The target is a beta-lactamase-inhibitor-like, PepSY-like domain-containing protein from Methylobacter, and the sequence used may be just one domain of it.

Target sequence: MRKYFLNLIFAIWAISSISVNAELLTKESIPEKIMTEIYKRHPDALKIKAEQKKHFGQELYAIYIKEGENNLIEFYRPTGHFFVSGEKIEGFKMLPPEVEDNLKTAFTTYEIKEAILIPNPNGSGEEYDLSVDSSGNTYSVSVSGKGNIIKKVRY

The site spans several strands and their neighboring loops and helices, where the target's nonpolar Met94, Leu117 and Pro119 lie among the acidic Glu69, Glu87 and Glu126. The binder is a nanobody with three binding loops, CDR1 to CDR3.

Starting sequence: EVQLQASGGGLVQAGGSLRLSCAASGSISSFYKMAWYRQSPGKERELVAKSMFGSTDYADSVKGRFTISNDAAKNTVDLQMNSLKPEDTAVYYCNARGFRYSSDGNGIISVWGQGTQVTVSS

Here is the predicted structure of the unmutated complex.
């Protein structure tokens, strides 16, 4: 009886873990205050995807908006207030050379999977939020406009 | 408000050259991306060339023939077009993206210029 119970618990736990970490919010799951503000700012938005994340020291809704050729990301507080917007960068060779130079010193080999340009929410300048694969691990890397690595976290 | 004004279009024979210029008016504090697009009749607008943080990229159809460059003294972004082909006939548009710093939240702005016609005769 104890052997079969352990095997059942193992199987259920593994399935549940994978499902929880992969899901983006649908448009219907986004708070209505946020959706109202999005359509006010982007009346012609065609595709809207969202996720909840902790970023910039607070809980935010990250809203991905495709508007023509623009791949926008907008961050909203749960109250519905706009916080900051940025752009998803297509073609990673367009990153500043300093960003690439610092990645080469931090990683032996790497592949950039995603790059998001965000103006600093509380000042001048910008940051690059990168998803980086290296040696079988995935890292969240934030880089300043001058190329300095601000944050590096394995997930 | 920043405005963009494109100029330099015209009629040219195949194999010729043109230089397009996109002048910014008003205060430009930080454009991080400058681009040229074109649209032929009956077709969707397509990217021709872009400059982003000093790096450049080109559509395959124009690589080696077109060059995007910035002129800081004139506050312009230029497109030098060499070895022109009839297929390059289009209305050309410039676009710029920059940062907006505002008390109600920081973000991205995108500004478009009016088009300039380029016609390449065979």
């Amino acid at each position: 009886m104890r052997k079969y119970f352990l095997n059942l618990i193992f199987a259920i736990w593994a399935i549940s873990s994978i499902s929880v970490n992969a899901e983006l919010l649908t448009k219907e799951s986004i708070p209505e205050k946020i959706m109202t503000e999005i359509y006010k700012r982007h009346p012609d938005a065609l595709k809207i995807k969202a996720e909840q994340k902790k970023h910039f020291g607070q809980e935010l809704y990250a809203i991905y908006i495709k508007e023509g050729e623009n791949n926008l990301i907008e961050f909203y507080r749960p109250t519905g207030h706009f916080f900051v917007s940025g752009e998803k960068i297509e073609g990673f060779k367009m990153l500043p050379p300093e960003v690439e130079d610092n990645l080469k010193t931090a990683f032996t080999t790497y592949e950039i999977k995603e790059a998001i340009l965000i103006p600093n929410p509380n000042g001048s300048g910008e940051e690059y939020d990168l998803s980086v694969d290296s040696s079988g691990n995935t890292y969240s890397v934030s880089v300043s406009g001058k190329g300095n690595i601000i944050k590096k976290v394995r997930y | 408000e920043v405005q963009l004004q494109a100029s330099g279009g015209g009629l040219v024979q195949a194999g010729g050259s043109l230089r397009l210029s996109c002048a910014a008016s008003g205060s430009i504090s930080s454009f991080y991306k400058m681009a040229w697009y074109r649209q032929s009749p009956g077709k969707e607008r397509e990217l021709v060339a872009k400059s982003m943080f000093g790096s450049t990229d080109y559509a395959d159809s124009v690589k080696g023939r077109f060059t995007i460059s910035n002129d800081a003294a004139k506050n312009t972004v230029d497109l030098q077009m060499n070895s022109l082909k009839p297929e390059d006939t289009a209305v050309y548009y410039c676009n710029a993206r920059g940062f907006r710093y505002s008390s109600d939240g920081n973000g991205i702005i995108s500004v478009w210029g009016q088009g300039t016609q380029v016609t390449v005769s065979s």

Numbering runs sequentially along each chain instead of following an antibody scheme. All structures and binding effects here are computed, and only experiments could confirm them.

Problem: Trial 1 changes the binder's aspartate 57 to threonine in CDR2 and phenylalanine 99 to proline in CDR3. Asp57 grazes target Lys93 and Met94, while Phe99 rests on target Leu117, Pro119 and Glu126. What happens to binding?

Solution: Predicted binding is much weaker, so the start remains the parent sequence, on which the next trial builds. No reliable pose emerges to show which mutation is responsible.

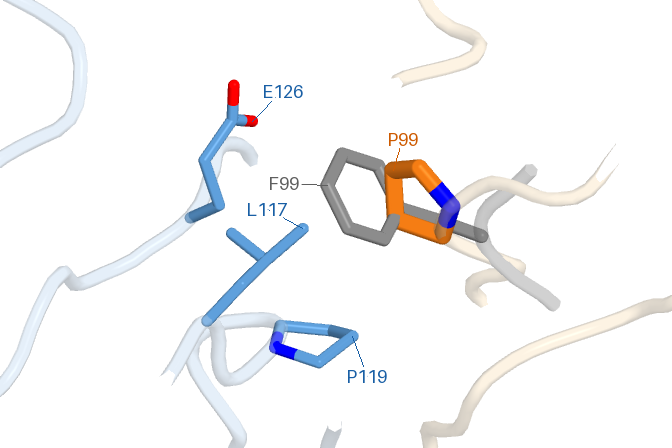
Phenylalanine 99 to proline, with the old side chain gray, the new one orange, and target Leu117, Pro119 and Glu126 blue. Here and below, any dashes link polar atoms that lie close in one sampled model; only those that persist from model to model count as bonds in the text.

Problem: Trial 2 changes phenylalanine 99 to arginine and isoleucine 108 to asparagine. Ile108, also in CDR3, touches target Gly86 and hydrogen-bonds through its backbone to target Ser85. How do polar replacements fare?

Solution: They are predicted to destabilize the complex greatly, and the binder cannot be placed with confidence. Polar groups may be poorly suited to this largely nonpolar patch.

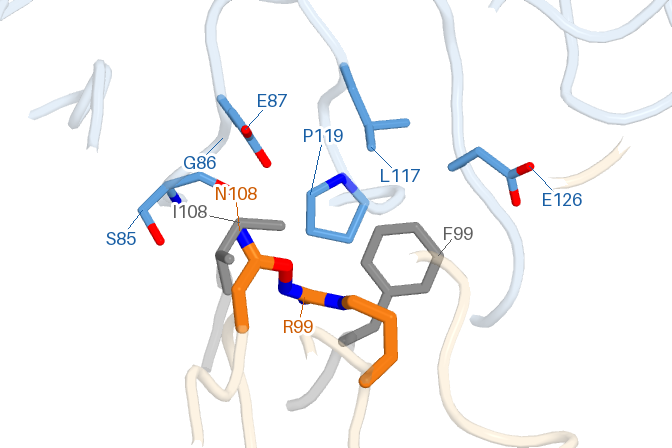
Isoleucine 108 to asparagine and phenylalanine 99 to arginine, laid onto the earlier pose near target Ser85, Gly86, Leu117 and Pro119.

Problem: Trial 3 pairs serine 55 to arginine with phenylalanine 99 to proline. Ser55, in CDR2, lies against target Met94. What does this combination do?

Solution: It is predicted to boost binding and becomes the parent sequence. In a shifted pose, Arg55 lies along target Met94, Leu95 and Pro96, hydrogen-bonds to the target's Met94 backbone and Tyr128, and forms a salt bridge with target Glu126. Pro99 meets target Asn120. Arginine's long stem and charged tip plausibly suit this mixed surface, although neither mutation is tested alone.

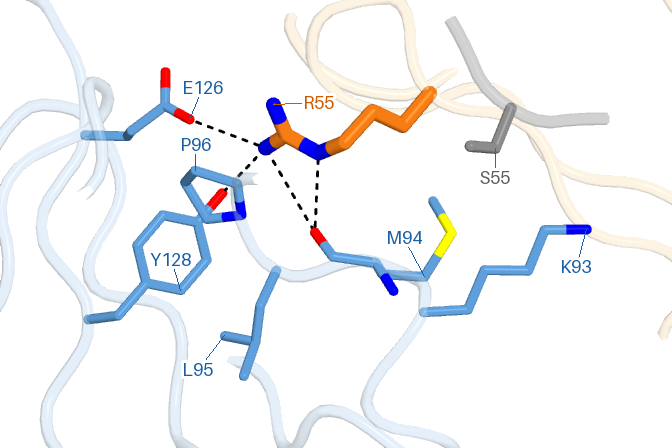
Serine 55 to arginine, beside target Met94, Leu95, Pro96, Glu126 and Tyr128.

Problem: Trial 4 changes lysine 33 to arginine in CDR1 and arginine 55 to serine. Lys33 forms a salt bridge with target Glu87, as Arg55 does with target Glu126. What follows?

Solution: Predicted binding is far weaker, with no dependable pose. Position 33 keeps its charge, so losing the reach of Arg55 is the likelier cause.

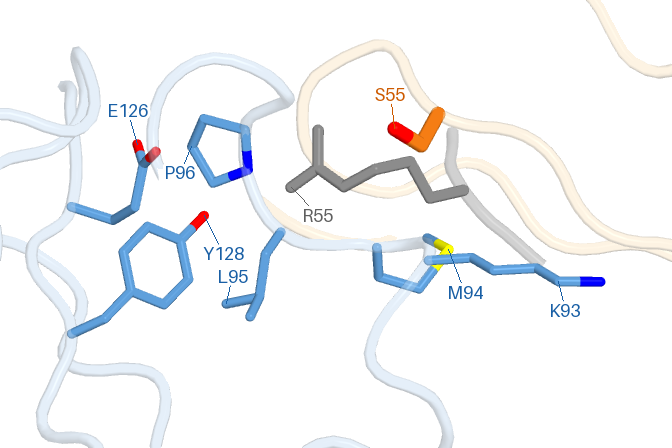
Arginine 55 to serine, near target Met94, Glu126 and Tyr128.

Problem: Trial 5 changes serine 102 to glycine and serine 110 to arginine, both in CDR3. Ser102 has no lasting contact, while Ser110 hydrogen-bonds to target Asn70 through backbone and side chain. How does the complex respond?

Solution: The mutations are predicted to destabilize it severely. Neither new residue holds a contact, and framework Trp112 loses target Glu69 and Asn70. Arginine may be too bulky here, or glycine may loosen the loop.

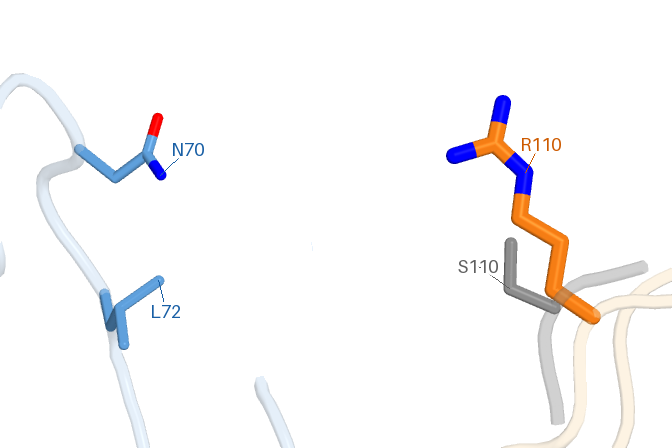
Serine 110 to arginine, with target Asn70 and Leu72.

Problem: Trial 6 changes tyrosine 32 to serine in CDR1 and tyrosine 101 to valine in CDR3. Tyr32 hydrogen-bonds to target Glu87 and covers target Leu117 and Pro119, while Tyr101 bonds to the backbone of target Gly123. What do smaller side chains do?

Solution: They are predicted to diminish binding sharply, leaving the pose uncertain. Serine is probably too short to serve both the polar and nonpolar partners of Tyr32, though valine may contribute.

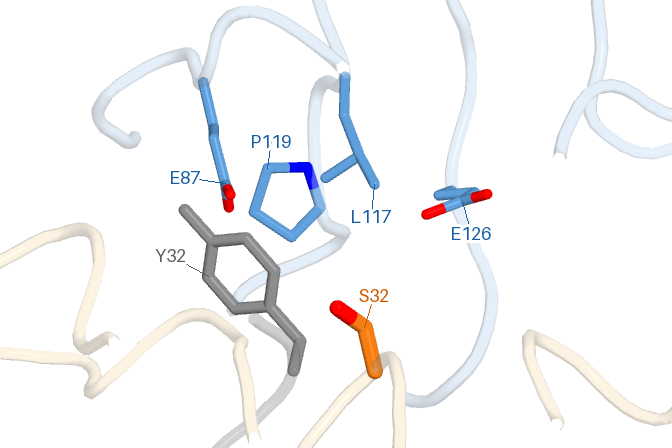
Tyrosine 32 to serine, near target Glu87, Leu117 and Pro119.

Problem: Trial 7 changes aspartate 57 to tryptophan and, in CDR3, arginine 100 to lysine. Asp57 now pairs with target Lys93 and touches target Met94, while Arg100 sits near the like-charged target Arg41. Does binding change?

Solution: Predicted binding is about the same, and the parent sequence stays. Trp57 retains the Met94 contact without the salt bridge, and Lys100 has no steady partner. Reduced repulsion may offset the lost attraction.

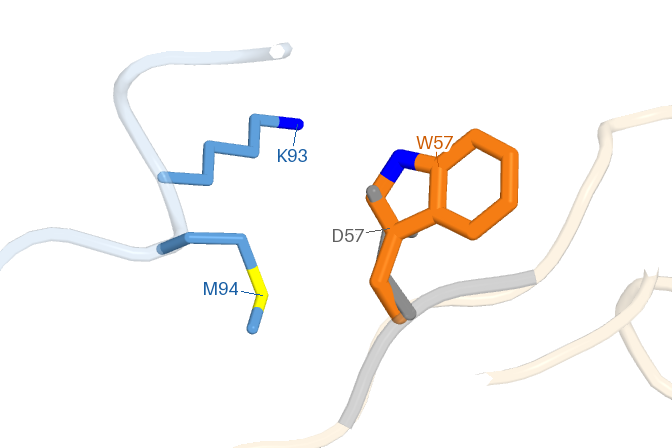
Aspartate 57 to tryptophan, beside target Lys93 and Met94.

Problem: Trial 8 changes phenylalanine 53 to leucine in CDR2 and serine 110 to alanine. Phe53 lies on target Leu117, Gly125 and Glu126, and Ser110 bonds to target Asn70. What is the effect?

Solution: Predicted binding hardly moves, and neither mutation is kept. Leu53 still reaches Leu117 and Glu126, and Ala110 retains the backbone bond. These contacts may suffice, even though Arg55 loses its links to target Glu126 and Tyr128.

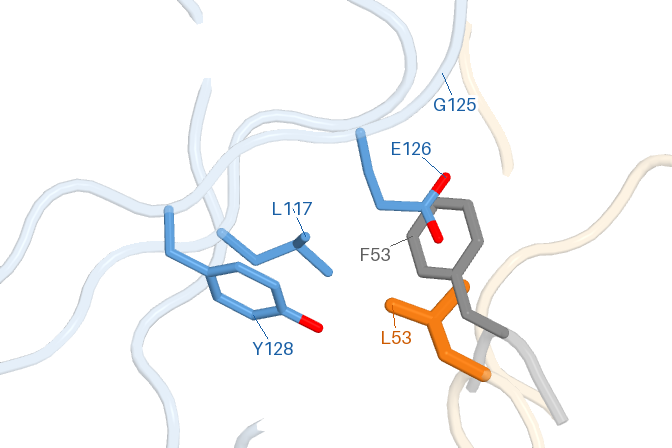
Phenylalanine 53 to leucine, with target Leu117, Gly125 and Glu126.

Problem: Trial 9 changes tyrosine 32 to glutamate and tyrosine 101 to phenylalanine. The tyrosines bond to target Glu87 and Gly123, respectively. How does this pair fare?

Solution: It is predicted to destabilize the complex greatly, and no convincing pose appears. Glutamate would remove ring packing and place a negative charge near target Glu87, though the lost hydroxyl at 101 could also matter.

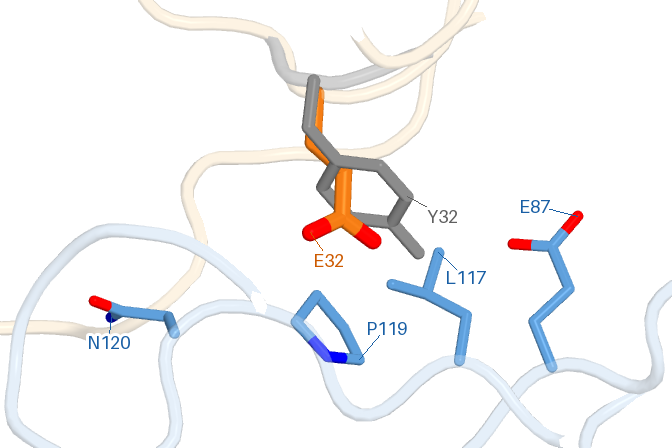
Tyrosine 32 to glutamate, laid onto the earlier pose near target Glu87, Leu117 and Pro119.

Problem: Trial 10 changes asparagine 106 to valine and isoleucine 108 to tryptophan in CDR3. Asn106 brushes target Phe82, Val84 and Ser85, and Ile108 sits against target Ser85, Gly86 and Pro119. What does more nonpolar surface bring?

Solution: Predicted binding is weaker. Val106 makes only glancing contact, Trp108 keeps just Pro119, and Ser110 loses its bonds to target Asn70 as the pose shifts. The large ring may displace the loop.

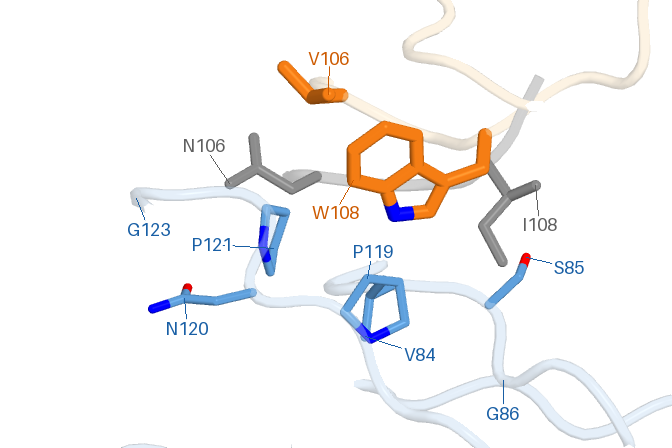
Isoleucine 108 to tryptophan and asparagine 106 to valine, near target Val84, Ser85, Gly86 and Pro119.

Problem: Trial 11 changes aspartate 57 to glycine and, in CDR3, glycine 105 to phenylalanine. Asp57 pairs with target Lys93, and Gly105 skims target Arg41 and Phe82. What results?

Solution: The pair is predicted to diminish binding greatly. The binder shifts, Gly57 scarcely reaches target Met94, and Phe105 finds no stable partner. Lost packing at 57 or a distorted CDR3 could be responsible.

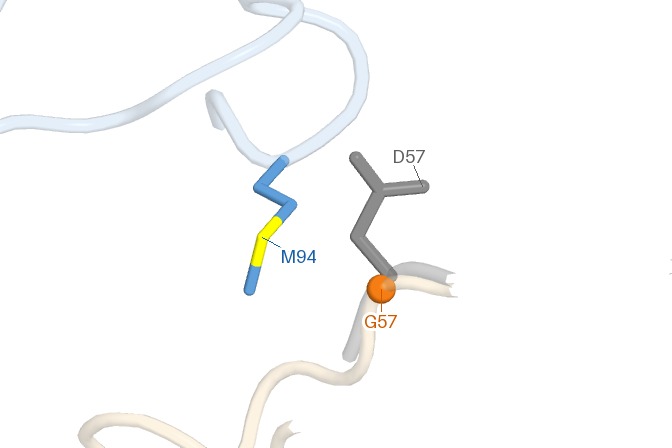
Aspartate 57 to glycine beside target Met94, with the old binder laid onto the new pose.

Problem: Trial 12 changes arginine 55 to serine and serine 110 to arginine. Arg55 spans target Met94, Glu126 and Tyr128, while Ser110 holds target Asn70. What happens when they trade places?

Solution: Predicted binding is much weaker, and the pose is unresolved. Net charge is unchanged, which suggests that the arginine's location is what counts.

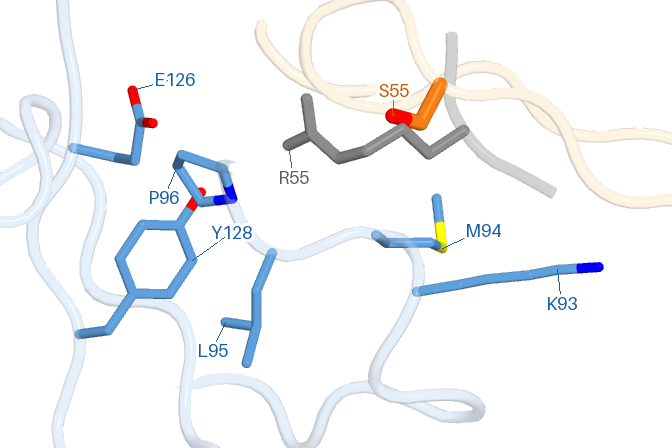
Arginine 55 to serine, with target Met94, Pro96, Glu126 and Tyr128.

Problem: Trial 13 changes lysine 33 to leucine and isoleucine 108 to valine. Lys33 pairs with target Glu87, and Ile108 contacts target Ser85, Gly86 and Pro119. How does binding respond?

Solution: It is predicted to stay about level, and the parent sequence is retained. Both new residues touch the target only lightly. The binder's Tyr32 also engages Glu87, perhaps making this salt bridge dispensable.

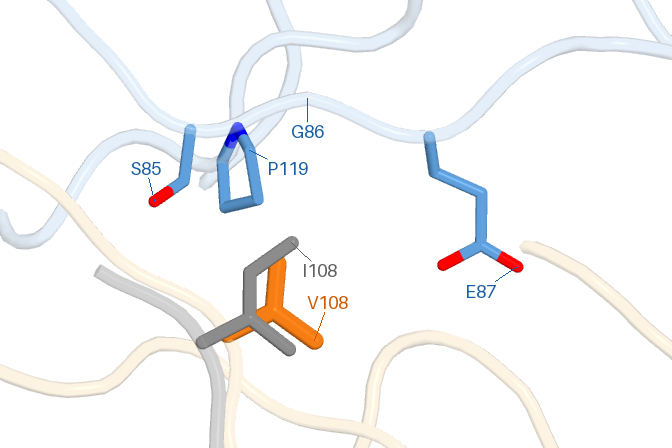
Isoleucine 108 to valine, near target Ser85, Gly86, Glu87 and Pro119.

Problem: Trial 14 changes methionine 52 to leucine in CDR2 and glycine 98 to alanine in CDR3. Met52 nestles against target Ile89, Met94 and Leu117, while Gly98 has no persistent contact. What do these mutations do?

Solution: They are predicted to stabilize the complex, and both enter the parent sequence. Leu52 keeps only Met94 and Ala98 gains no partner, so contacts do not explain the gain. Reduced flexibility is one possibility.

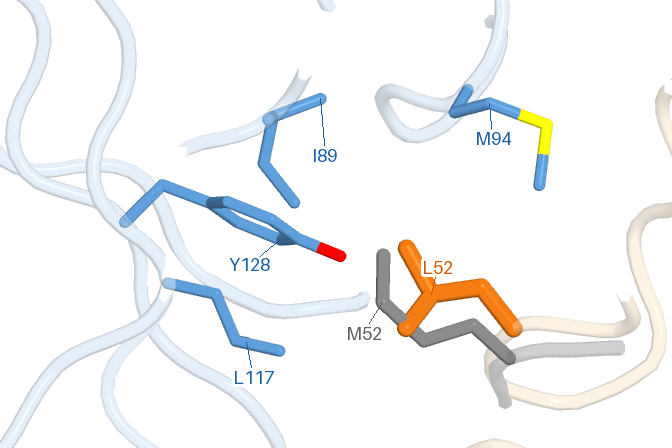
Methionine 52 to leucine, beside target Ile89, Met94 and Leu117.

Problem: Trial 15 changes lysine 50 to arginine and arginine 55 to methionine in CDR2. Both original residues touch target Met94, and Lys50 bonds to the backbone of target Glu90. Where does this leave binding?

Solution: Predicted binding is weaker. Arg50 bonds to the backbone of target Lys88 instead. Met55 preserves the packing along target Met94, Leu95 and Pro96 but none of arginine's polar bonds, suggesting that the charged tip contributes.

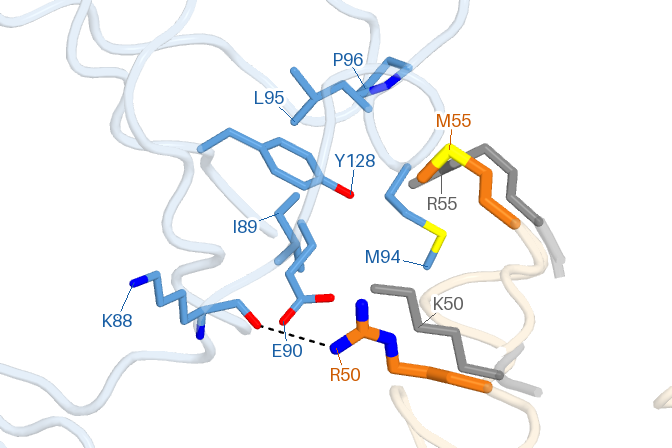
Arginine 55 to methionine and lysine 50 to arginine, near target Lys88, Glu90, Met94 and Pro96.

Problem: Trial 16 changes tyrosine 101 to leucine and serine 110 to asparagine. Tyr101 now leans on target Pro121 and Asn122, and Ser110 still bonds to target Asn70. What is the outcome?

Solution: Predicted binding is essentially unchanged, so the parent sequence stands. Leu101 keeps Pro121, while Asn110 has no steady contact. The bonds from Ser110 therefore seem inessential.

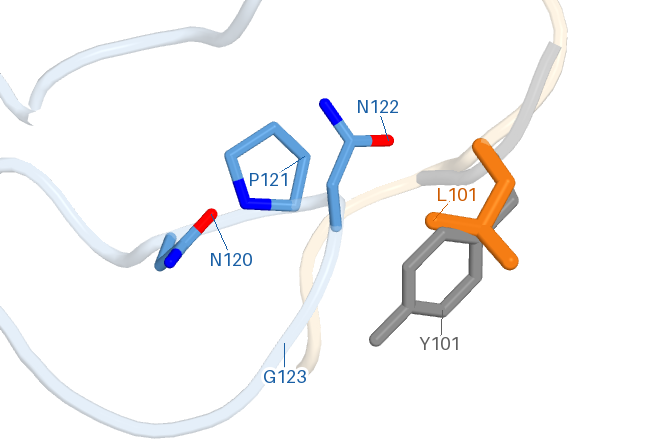
Tyrosine 101 to leucine, with target Pro121 and Asn122.

Problem: Trial 17 changes lysine 33 to arginine and arginine 55 to lysine. The original residues form salt bridges with target Glu87 and Glu126, respectively. What does exchanging them do?

Solution: The exchange is predicted to diminish binding. Arg33 keeps its bridge, but Lys55 touches only target Met94. Lysine's amine probably cannot reproduce the bonding of arginine's broad guanidinium group.

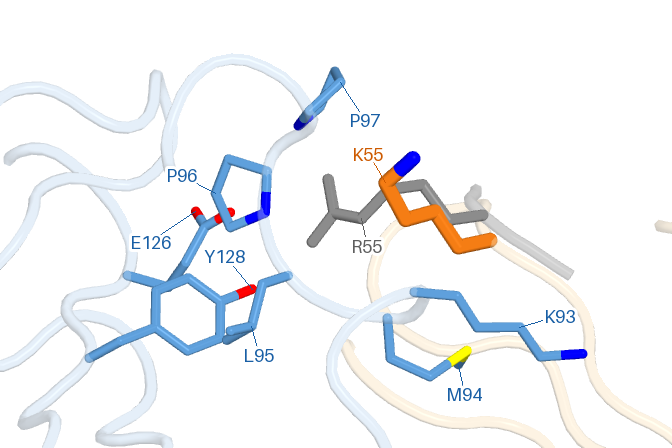
Arginine 55 to lysine, near target Met94, Glu126 and Tyr128.

Problem: Trial 18 changes lysine 33 to arginine and serine 102 to threonine. Lys33 pairs with target Glu87, and Ser102 has no regular partner. How does this variant compare?

Solution: It is predicted to boost binding and becomes the parent sequence. Arg33 maintains the bridge, while Thr102 makes no steady contact. The binder's Phe53 gains target Pro119 and its Arg97 gains bonds to target Glu69 and Asn71, although Arg55 loses some packing. The benefit may be indirect and cannot be assigned to either mutation.

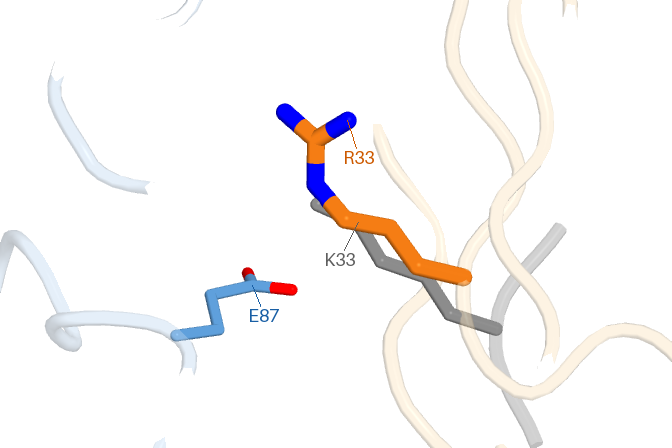
Lysine 33 to arginine, beside target Glu87.

This variant is the best overall, with predicted binding far stronger than at the start. It carries lysine 33 to arginine, methionine 52 to leucine, serine 55 to arginine, glycine 98 to alanine, phenylalanine 99 to proline and serine 102 to threonine.

Final sequence: EVQLQASGGGLVQAGGSLRLSCAASGSISSFYRMAWYRQSPGKERELVAKSLFGRTDYADSVKGRFTISNDAAKNTVDLQMNSLKPEDTAVYYCNARAPRYTSDGNGIISVWGQGTQVTVSS

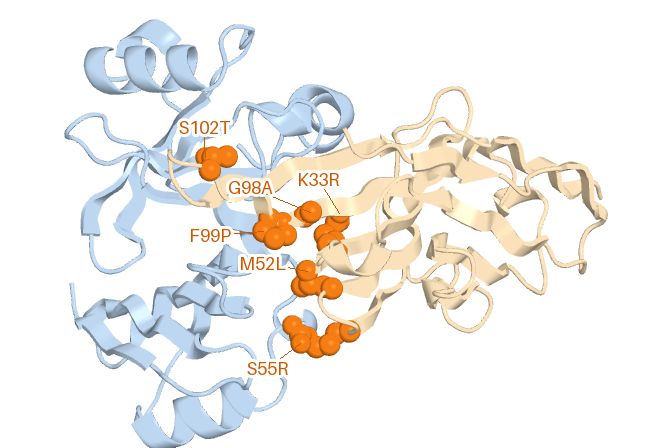
The whole final complex, with the target pale blue, the binder pale orange and side chains that differ from the start as orange spheres.

For this target, the predictions favor arginines facing its acidic residues: binder Arg55 at target Glu126, Arg33 at target Glu87, and Arg97 at target Glu69 and Glu87. They also favor tyrosine at binder position 32, which combines a hydrogen bond with ring packing, and medium-sized nonpolar side chains or phenylalanine where they fit: Leu52 against target Met94, Phe53 against target Leu117, and Ile108 against target Pro119. Binder positions 33, 53, 57, 101 and 110 allow some variety.

Because mutations come in pairs, the warnings are inferences. The predictions argue against replacing the binder's Arg55, against small or acidic residues at 32, and against asparagine or tryptophan at 108 and arginine at 110.